# Designing a minibinder for a SnoaL-like protein

The target is a SnoaL-like domain-containing protein from Cytophagales.

Target sequence: MDSYQAKKLVTDYIEAYNRFDVAGMMAPLHDEVTFRNVAGGEVSLTTHGKAEFQAQAEQAKQYFSQREQRVTDWQIADNRVEVLIDYSAVAAMDFPNGLKTGDTLQLQGKSVFQFADGKIIAIDDIS

Starting binder: MNKEEEKEEIKRVIYEIAKHLDNRELLTFLKILPFIQQLADEGISKVTEEDYNALIRALRGVPKEPHGFRELWKVVDRIRERIRRQ

Backbone model:
Amino acid sequence: MDSYQAKKLVTDYIEAYNRFDVAGMMAPLHDEVTFRNVAGGEVSLTTHGKAEFQAQAEQAKQYFSQREQRVTDWQIADNRVEVLIDYSAVAAMDFPNGLKTGDTLQLQGKSVFQFADGKIIAIDDIS
Amino acid sequence: MNKEEEKEEIKRVIYEIAKHLDNRELLTFLKILPFIQQLADEGISKVTEEDYNALIRALRGVPKEPHGFRELWKVVDRIRERIRRQ
């Protein structure tokens, strides 16, 4: 897969995420996609296949009224794209840790995308 | 403990865990929360060994410190003890 095609798939995925558009997030995904959340060096969540991904992505829509992954850096290689992300979100509810409805949450992270058959087959969200 | 009391206890534990999280930890916790809410809805007494193993896989990477994550692991330990008694 050339770098233009890889970047387009990742861009489409991230823009859909920012719109709360789960169907749009799934469109660039391989049927056997794996998603992993990595926190503090440990995998904290793994989903296998589109059905598990969809269920997780739909549930994630309830916590914030606005969310944005803004890419600040691209590292593109054969079958691998790594992006650095400035993440921001606006709370849709009061959280027990003191984050209140309307408060902005900001933090930085990294996502790694891998490809097979012209689709995204692996996503690692690293924080 | 009856089913309603179990649901309230699980809600209390979820709240206690979340009180101690910074925002980065909160985002991680929110990703595993659907598993915890499913357990709360079905009751701890109905948790199968398979459900427990799925919960353990979902909790990989959740730190056992600071104090808020300690309360999460106490809930996990109670579930393990109940399963072992069955």

Every structure here was computed, and every verdict on binding comes from scoring those predicted interfaces, with nothing measured.

## Helix 2 and the target's L107 and F95

The first design combined R24L and L26F in the binder's second helix. R24 had rested against the target's L107 and hydrogen-bonded to the backbone of Q108, while L26 had touched the target's F95. With both swaps applied, predicted binding was reduced. No reliable pose emerged, so the cause is uncertain, although leucine's side chain cannot make the hydrogen bond that arginine's can.

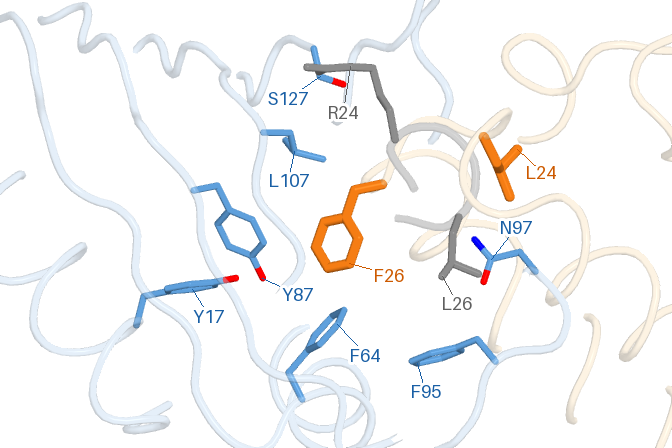
R24L and L26F, laid onto the earlier design's pose near the target's F95, N97 and L107, with old side chains gray, new ones orange and target residues blue. Only one of the repeated predictions is pictured each time, with dashes for its possible hydrogen bonds; some don't hold up in repeat predictions, and the text doesn't count them.

Again from the starting binder, L26F was paired with A58L, at a helix 3 alanine that only grazed the target's S44. This variant was predicted to bind less tightly than the start, and its placement was also uncertain. The shared L26F is a suspect, perhaps too bulky beside the target's F95, but it was never tested alone.

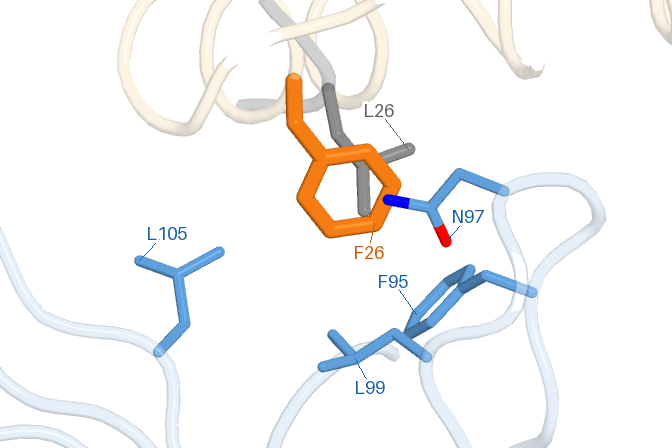
L26F beside the target's F95, N97, L99 and L105.

## Helix 1 and the target's P96

Next came A18M with R57Q. A18, in helix 1, sat against the target's P96 and shared a backbone-to-backbone hydrogen bond with N97, while R57, in helix 3, brushed the target's V43 and S44. The complex was predicted to form far more readily, making this the best design so far. Both new residues kept the same partners. Methionine may cover the proline ring better than alanine, but the contacts don't show which swap mattered.

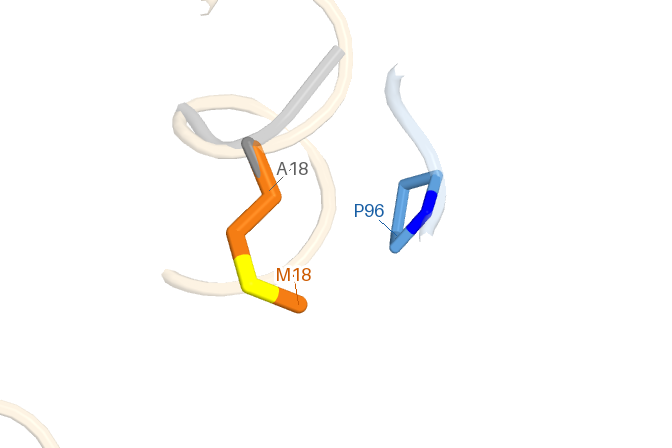
A18M next to the target's P96.

That design then received M18L and L33R, replacing the methionine on the target's P96 and a helix 2 leucine that lay against the target's Y63. Predicted binding fell sharply, and the binder had no dependable pose. A branched residue might fit the proline poorly, or a charge might be unwelcome beside the tyrosine. Neither swap was kept.

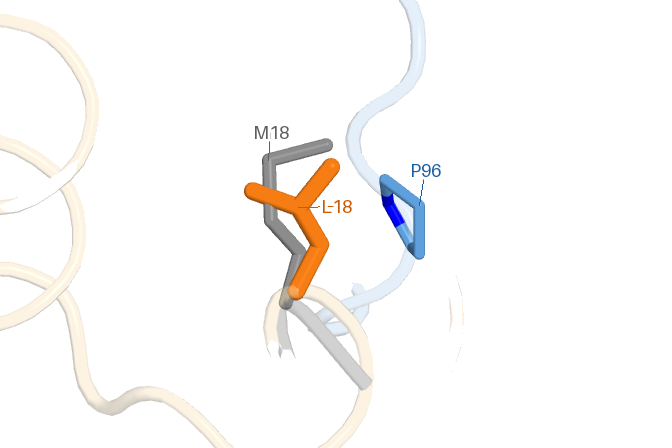
M18L next to the target's P96.

## Helix 4 and the middle of helix 2

F69M changed a helix 4 residue that had no lasting contact with the target. The variant was predicted to bind more tightly and became the best design so far. M69 stayed clear of the target too, and the binder's L33 lost its packing on the target's Y63. These contacts don't explain the gain, which may have come from how the binder's own helices fit together.

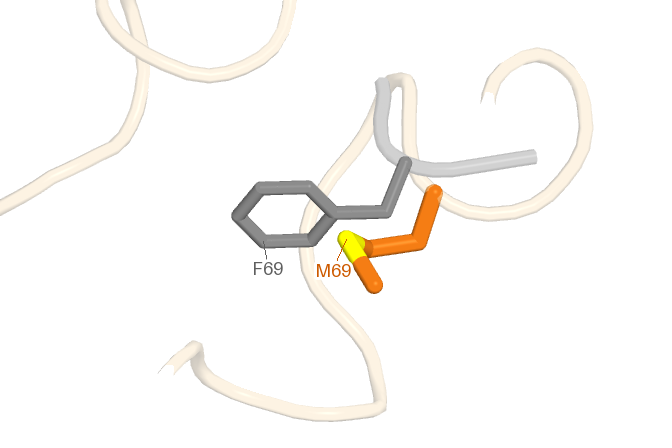
F69M, with no target residue close enough to draw.

K31H and I32T altered neighbors in helix 2. K31 had packed against and hydrogen-bonded to the target's N37, and also made a backbone hydrogen bond to Q56. I32 had skimmed the target's S44. The modelled complex formed far less readily than with the best design so far. H31 kept the target's N37 and added L45 but lost Q56, while T32 made no stable contact. Either loss may have mattered, and a new hydrogen bond from the binder's Q57 to the target's T46 did not make up the difference.

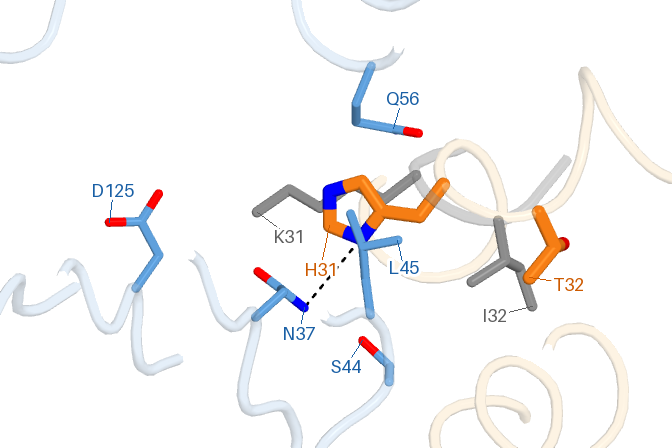
K31H and I32T among the target's N37, S44, L45 and Q56.

## Around the target's N97

L21F sat in the loop between the binder's first two helices, where L21 made a backbone hydrogen bond to the target's N97. With this swap, predicted binding weakened. F21 kept that bond and found no new partner, so the contacts leave the drop unexplained. The larger ring may simply suit the turn less well.

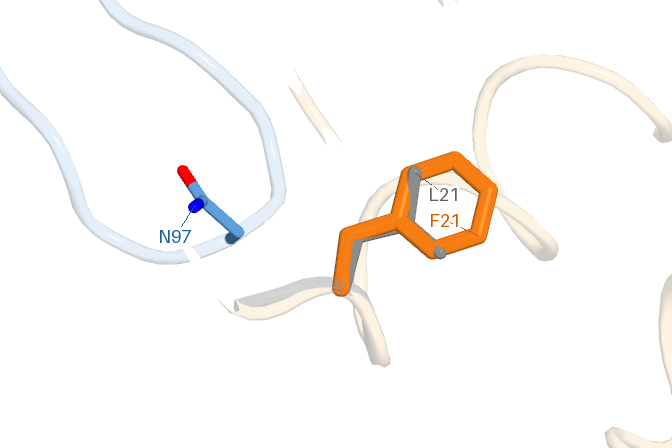
L21F near the target's N97.

N23L replaced an asparagine at the start of helix 2 that hydrogen-bonded to the target's N97 and touched L105. The variant was predicted to bind much less tightly than the best design so far. L23 settled against the target's L99 and L107, and the hydrogen bond was gone. Because this swap came alone, it suggests that a polar partner for the target's N97 is worth more here than added hydrophobic surface.

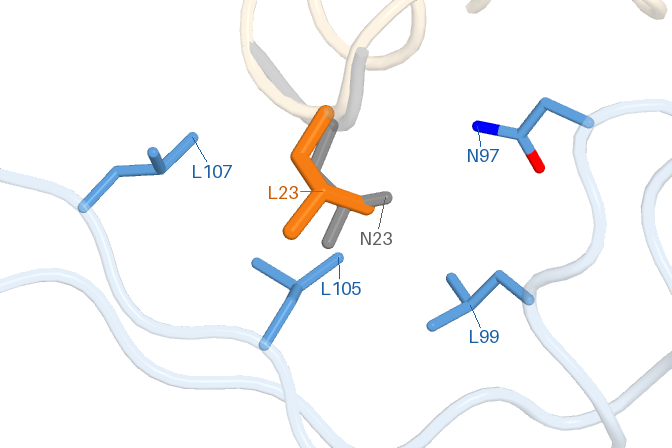
N23L among the target's N97, L99, L105 and L107.

## The target's strands and the P96 loop

The next design combined K31R and Q57F. The binder's K31 linked the target's N37 and Q56, and its Q57 by now hydrogen-bonded to the backbone of the target's V43. The complex was expected to form less readily. R31 kept the target's N37, reached L45 and formed a salt bridge with D125, while F57 spread over the target's V43, L45 and T46. However, the hydrogen bonds to the target's Q56 and V43 both disappeared, which may have outweighed the additions.

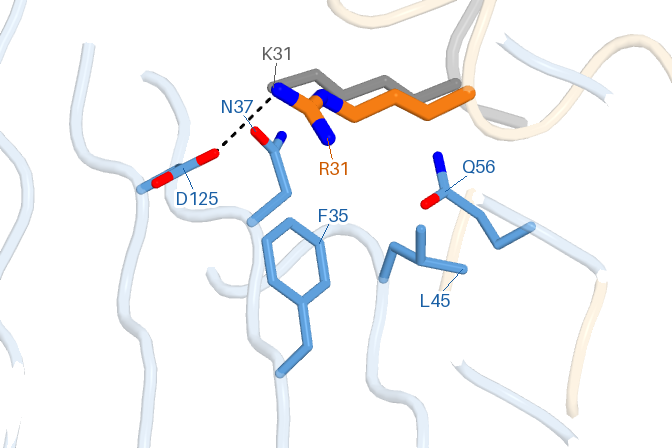
K31R near the target's N37, L45, Q56 and D125.

R24Y revisited the binder arginine that lay on the target's L107 and bonded to the Q108 backbone. Predicted binding dropped steeply. Y24 still touched the target's L107 and both packed against and hydrogen-bonded to S127, but it lost Q108. The binder's T28 also came off the target's A39. Arginine's long, flexible side chain probably reaches the backbone in a way that a rigid ring cannot.

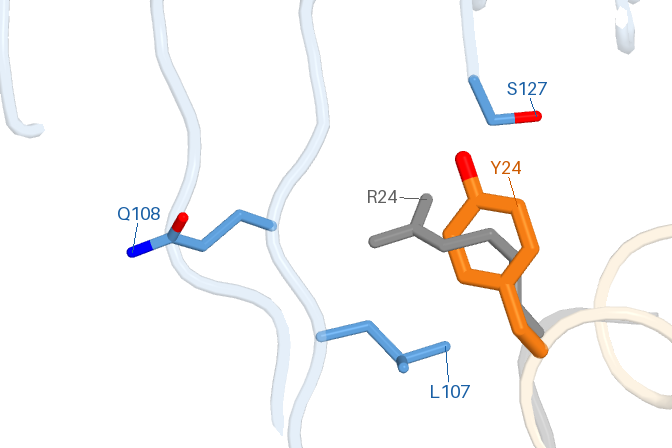
R24Y beside the target's L107, Q108 and S127.

M18Y replaced the helix 1 methionine that covered the target's P96 and bonded through its backbone to N97. This variant was predicted to bind far less tightly than the best design so far. Y18 touched the target's F95 and P96, but the backbone bond was lost. The ring may have held the binder's helix in a poorer position against this loop.

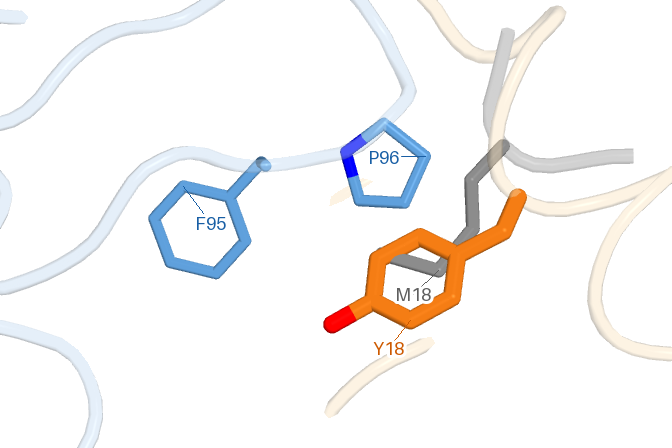
M18Y against the target's F95 and P96.

T28V and L33M both lay in helix 2, where T28 rested on the target's A39 and L33 now only brushed the target's Y63. The modelled complex formed less readily. V28 kept its partner, M33 packed against the tyrosine, and the binder's A58 gained a backbone hydrogen bond with the target's S44. Nothing there explains the decline, though valine does remove a hydroxyl close to the target's polar N37 and S127.

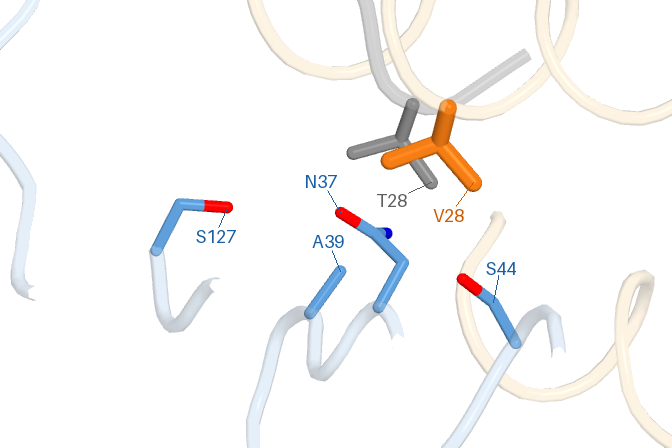
T28V near the target's N37, A39, S44 and S127.

G61L put a side chain on a helix 3 glycine that lightly touched the target's A39 and S44. Predicted binding was reduced. L61 made no consistent contact with the target, so perhaps glycine's small size or backbone freedom was what allowed a close approach.

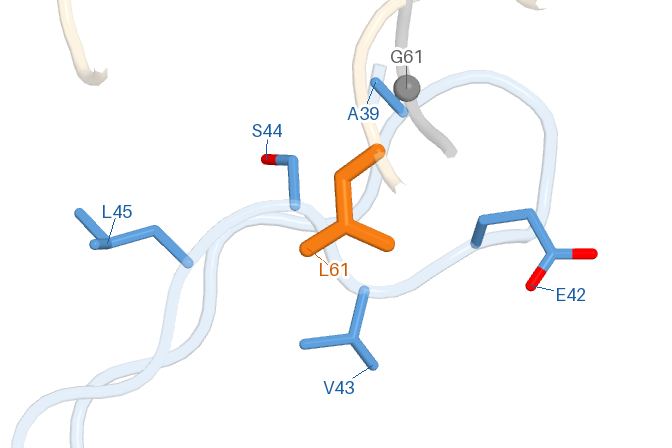
G61L near the target's A39, E42, V43, S44 and L45.

## The center of helix 2

L30F came with K31P. The binder's L30 nestled among the target's Y63, F64 and F95, and its K31 bonded to the target's N37 and Q56. The variant was predicted to bind much more weakly than the best design so far, and no trustworthy pose was found. Proline lacks the backbone NH that a helix relies on, and phenylalanine may have crowded the aromatic cluster. Either could have been responsible.

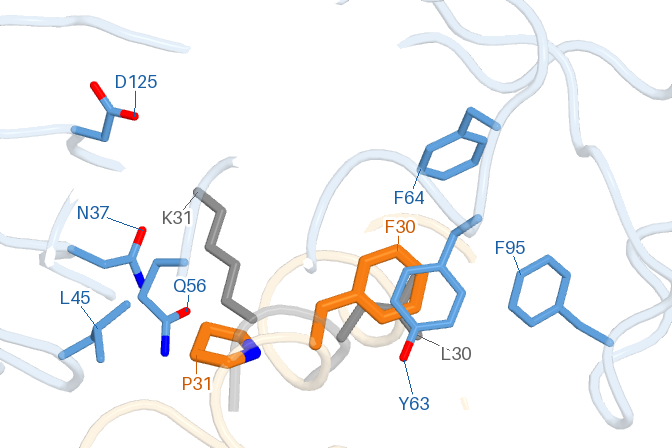
L30F and K31P near the target's N37, Q56, Y63, F64 and F95.

T28N and D51E changed the binder threonine on the target's A39 and a helix 3 aspartate with no regular target contact. The complex was predicted to form more readily, and this became the best design so far. N28 stayed on the target's A39 and added hydrogen bonds to N37 and S127, while E51 remained out of contact. An amide can both donate and accept hydrogen bonds, so N28 is the likelier contributor, though the swaps were not separated.

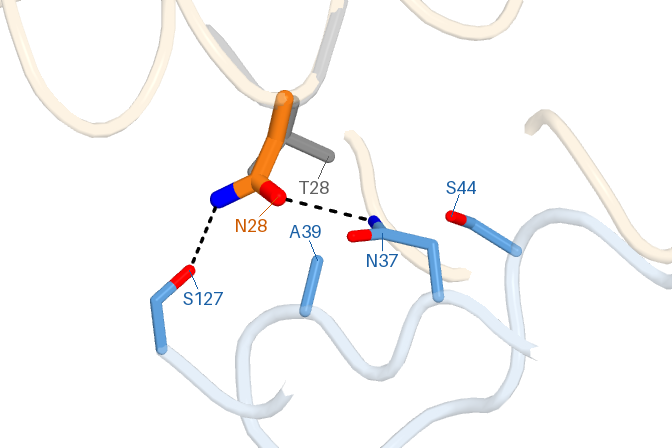
T28N among the target's N37, A39, S44 and S127.

L27V shortened a binder residue that packed against the target's F64, Y87 and L107. Predicted binding improved, giving a new best design so far. V27 sat on the target's L105 and L107, away from the aromatics. Elsewhere, the binder's I32, P34 and R70 picked up the target's L45, Y63 and E42 respectively, while its K19 left the target's P96 and its R60 left the target's E42. The smaller side chain may have let the binder settle a little differently.

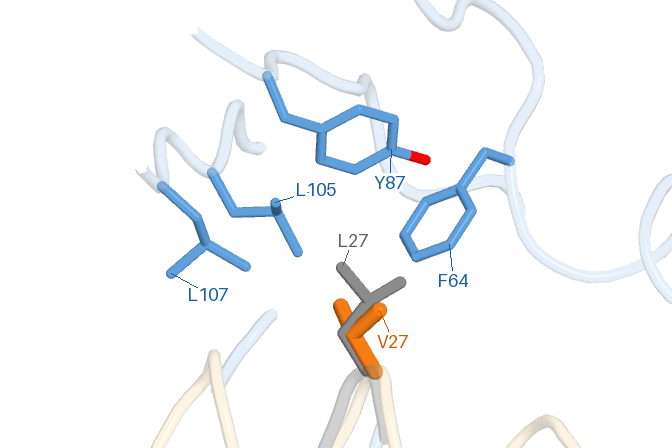
L27V among the target's F64, Y87, L105 and L107.

V27L then reversed that swap, replacing the valine on the target's L105 and L107. It came with P66K, in a binder loop that made no steady target contact. This variant was predicted to bind about as tightly as the best design so far, so it was not carried forward. L27 regained the target's F64 and Y87, and K66 found no partner. Either valine's advantage was modest or P66K offset its loss.

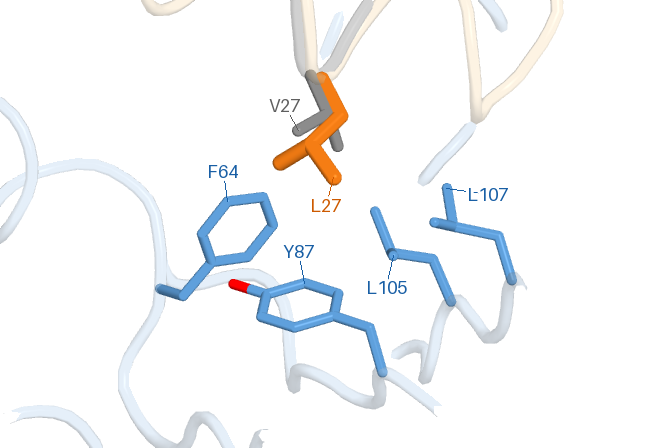
V27L among the target's F64, Y87, L105 and L107.

## The outer surface of helices 1 and 2

E8K and Q38F changed positions in helices 1 and 2 that had no persistent contact with the target. The complex was predicted to form about as readily as before, and neither swap was kept. Both new side chains stayed out of the interface, which probably explains the indifference, although the binder's K19 returned to the target's P96.

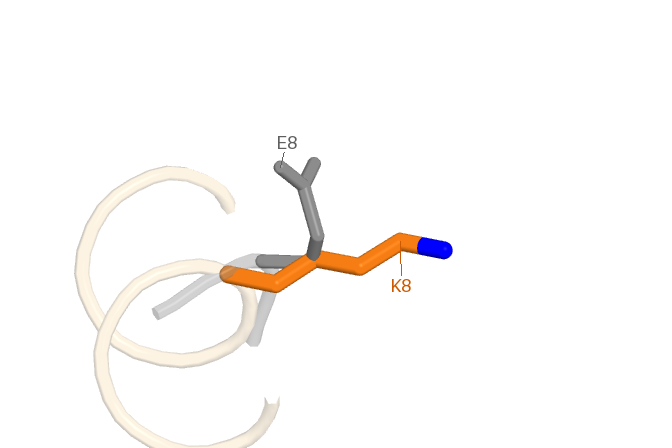
E8K, with no target residue near enough to draw.

## What the target wants from a binder

The best design overall carried A18M, L27V, T28N, D51E, R57Q and F69M. It was predicted to bind far better than the start, with a confidently modelled interface.

Final binder: MNKEEEKEEIKRVIYEIMKHLDNRELVNFLKILPFIQQLADEGISKVTEEEYNALIQALRGVPKEPHGMRELWKVVDRIRERIRRQ

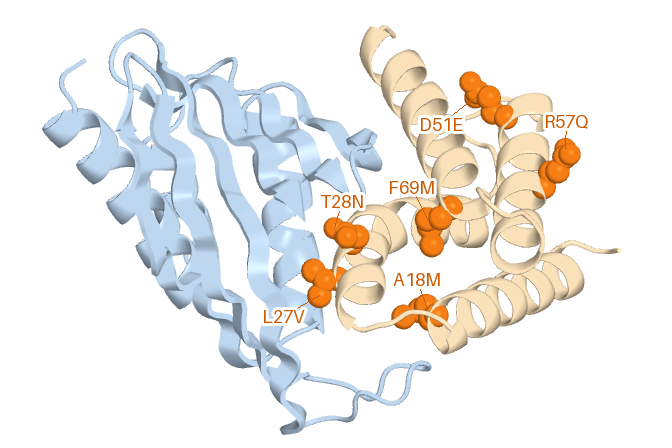
The final complex, with the target pale blue, the binder pale orange and side chains that differ from the start as orange spheres.

The predictions favor an interface carried by helix 2, with moderately sized hydrophobic residues facing the target's nonpolar patches. The binder's L26 meets the target's F95, valine or perhaps leucine at 27 meets L107, and L30 meets Y63, F64 and F95. From helix 1, Y15 and a flexible methionine at 18 cover the target's P96. Helix 4 extends the interface, with W73 on the target's A39, E42 and S44 and R84 in a salt bridge with its E52, though neither binder position was varied.

The modelled interface also favors well-placed hydrogen bonds: the binder's N23 and the backbone of its L21 to the target's N97, R24 to the Q108 backbone, N28 to N37 and S127, and K31 to N37 and Q56.

The predictions argue against leucine at binder position 23, aromatic rings at 18, 21 or 24, and leucine in place of G61. On the weaker evidence of paired swaps, they also disfavor phenylalanine at 26 or 30 and replacing K31. Above all, they favor keeping those hydrogen bonds over trading them for extra packing.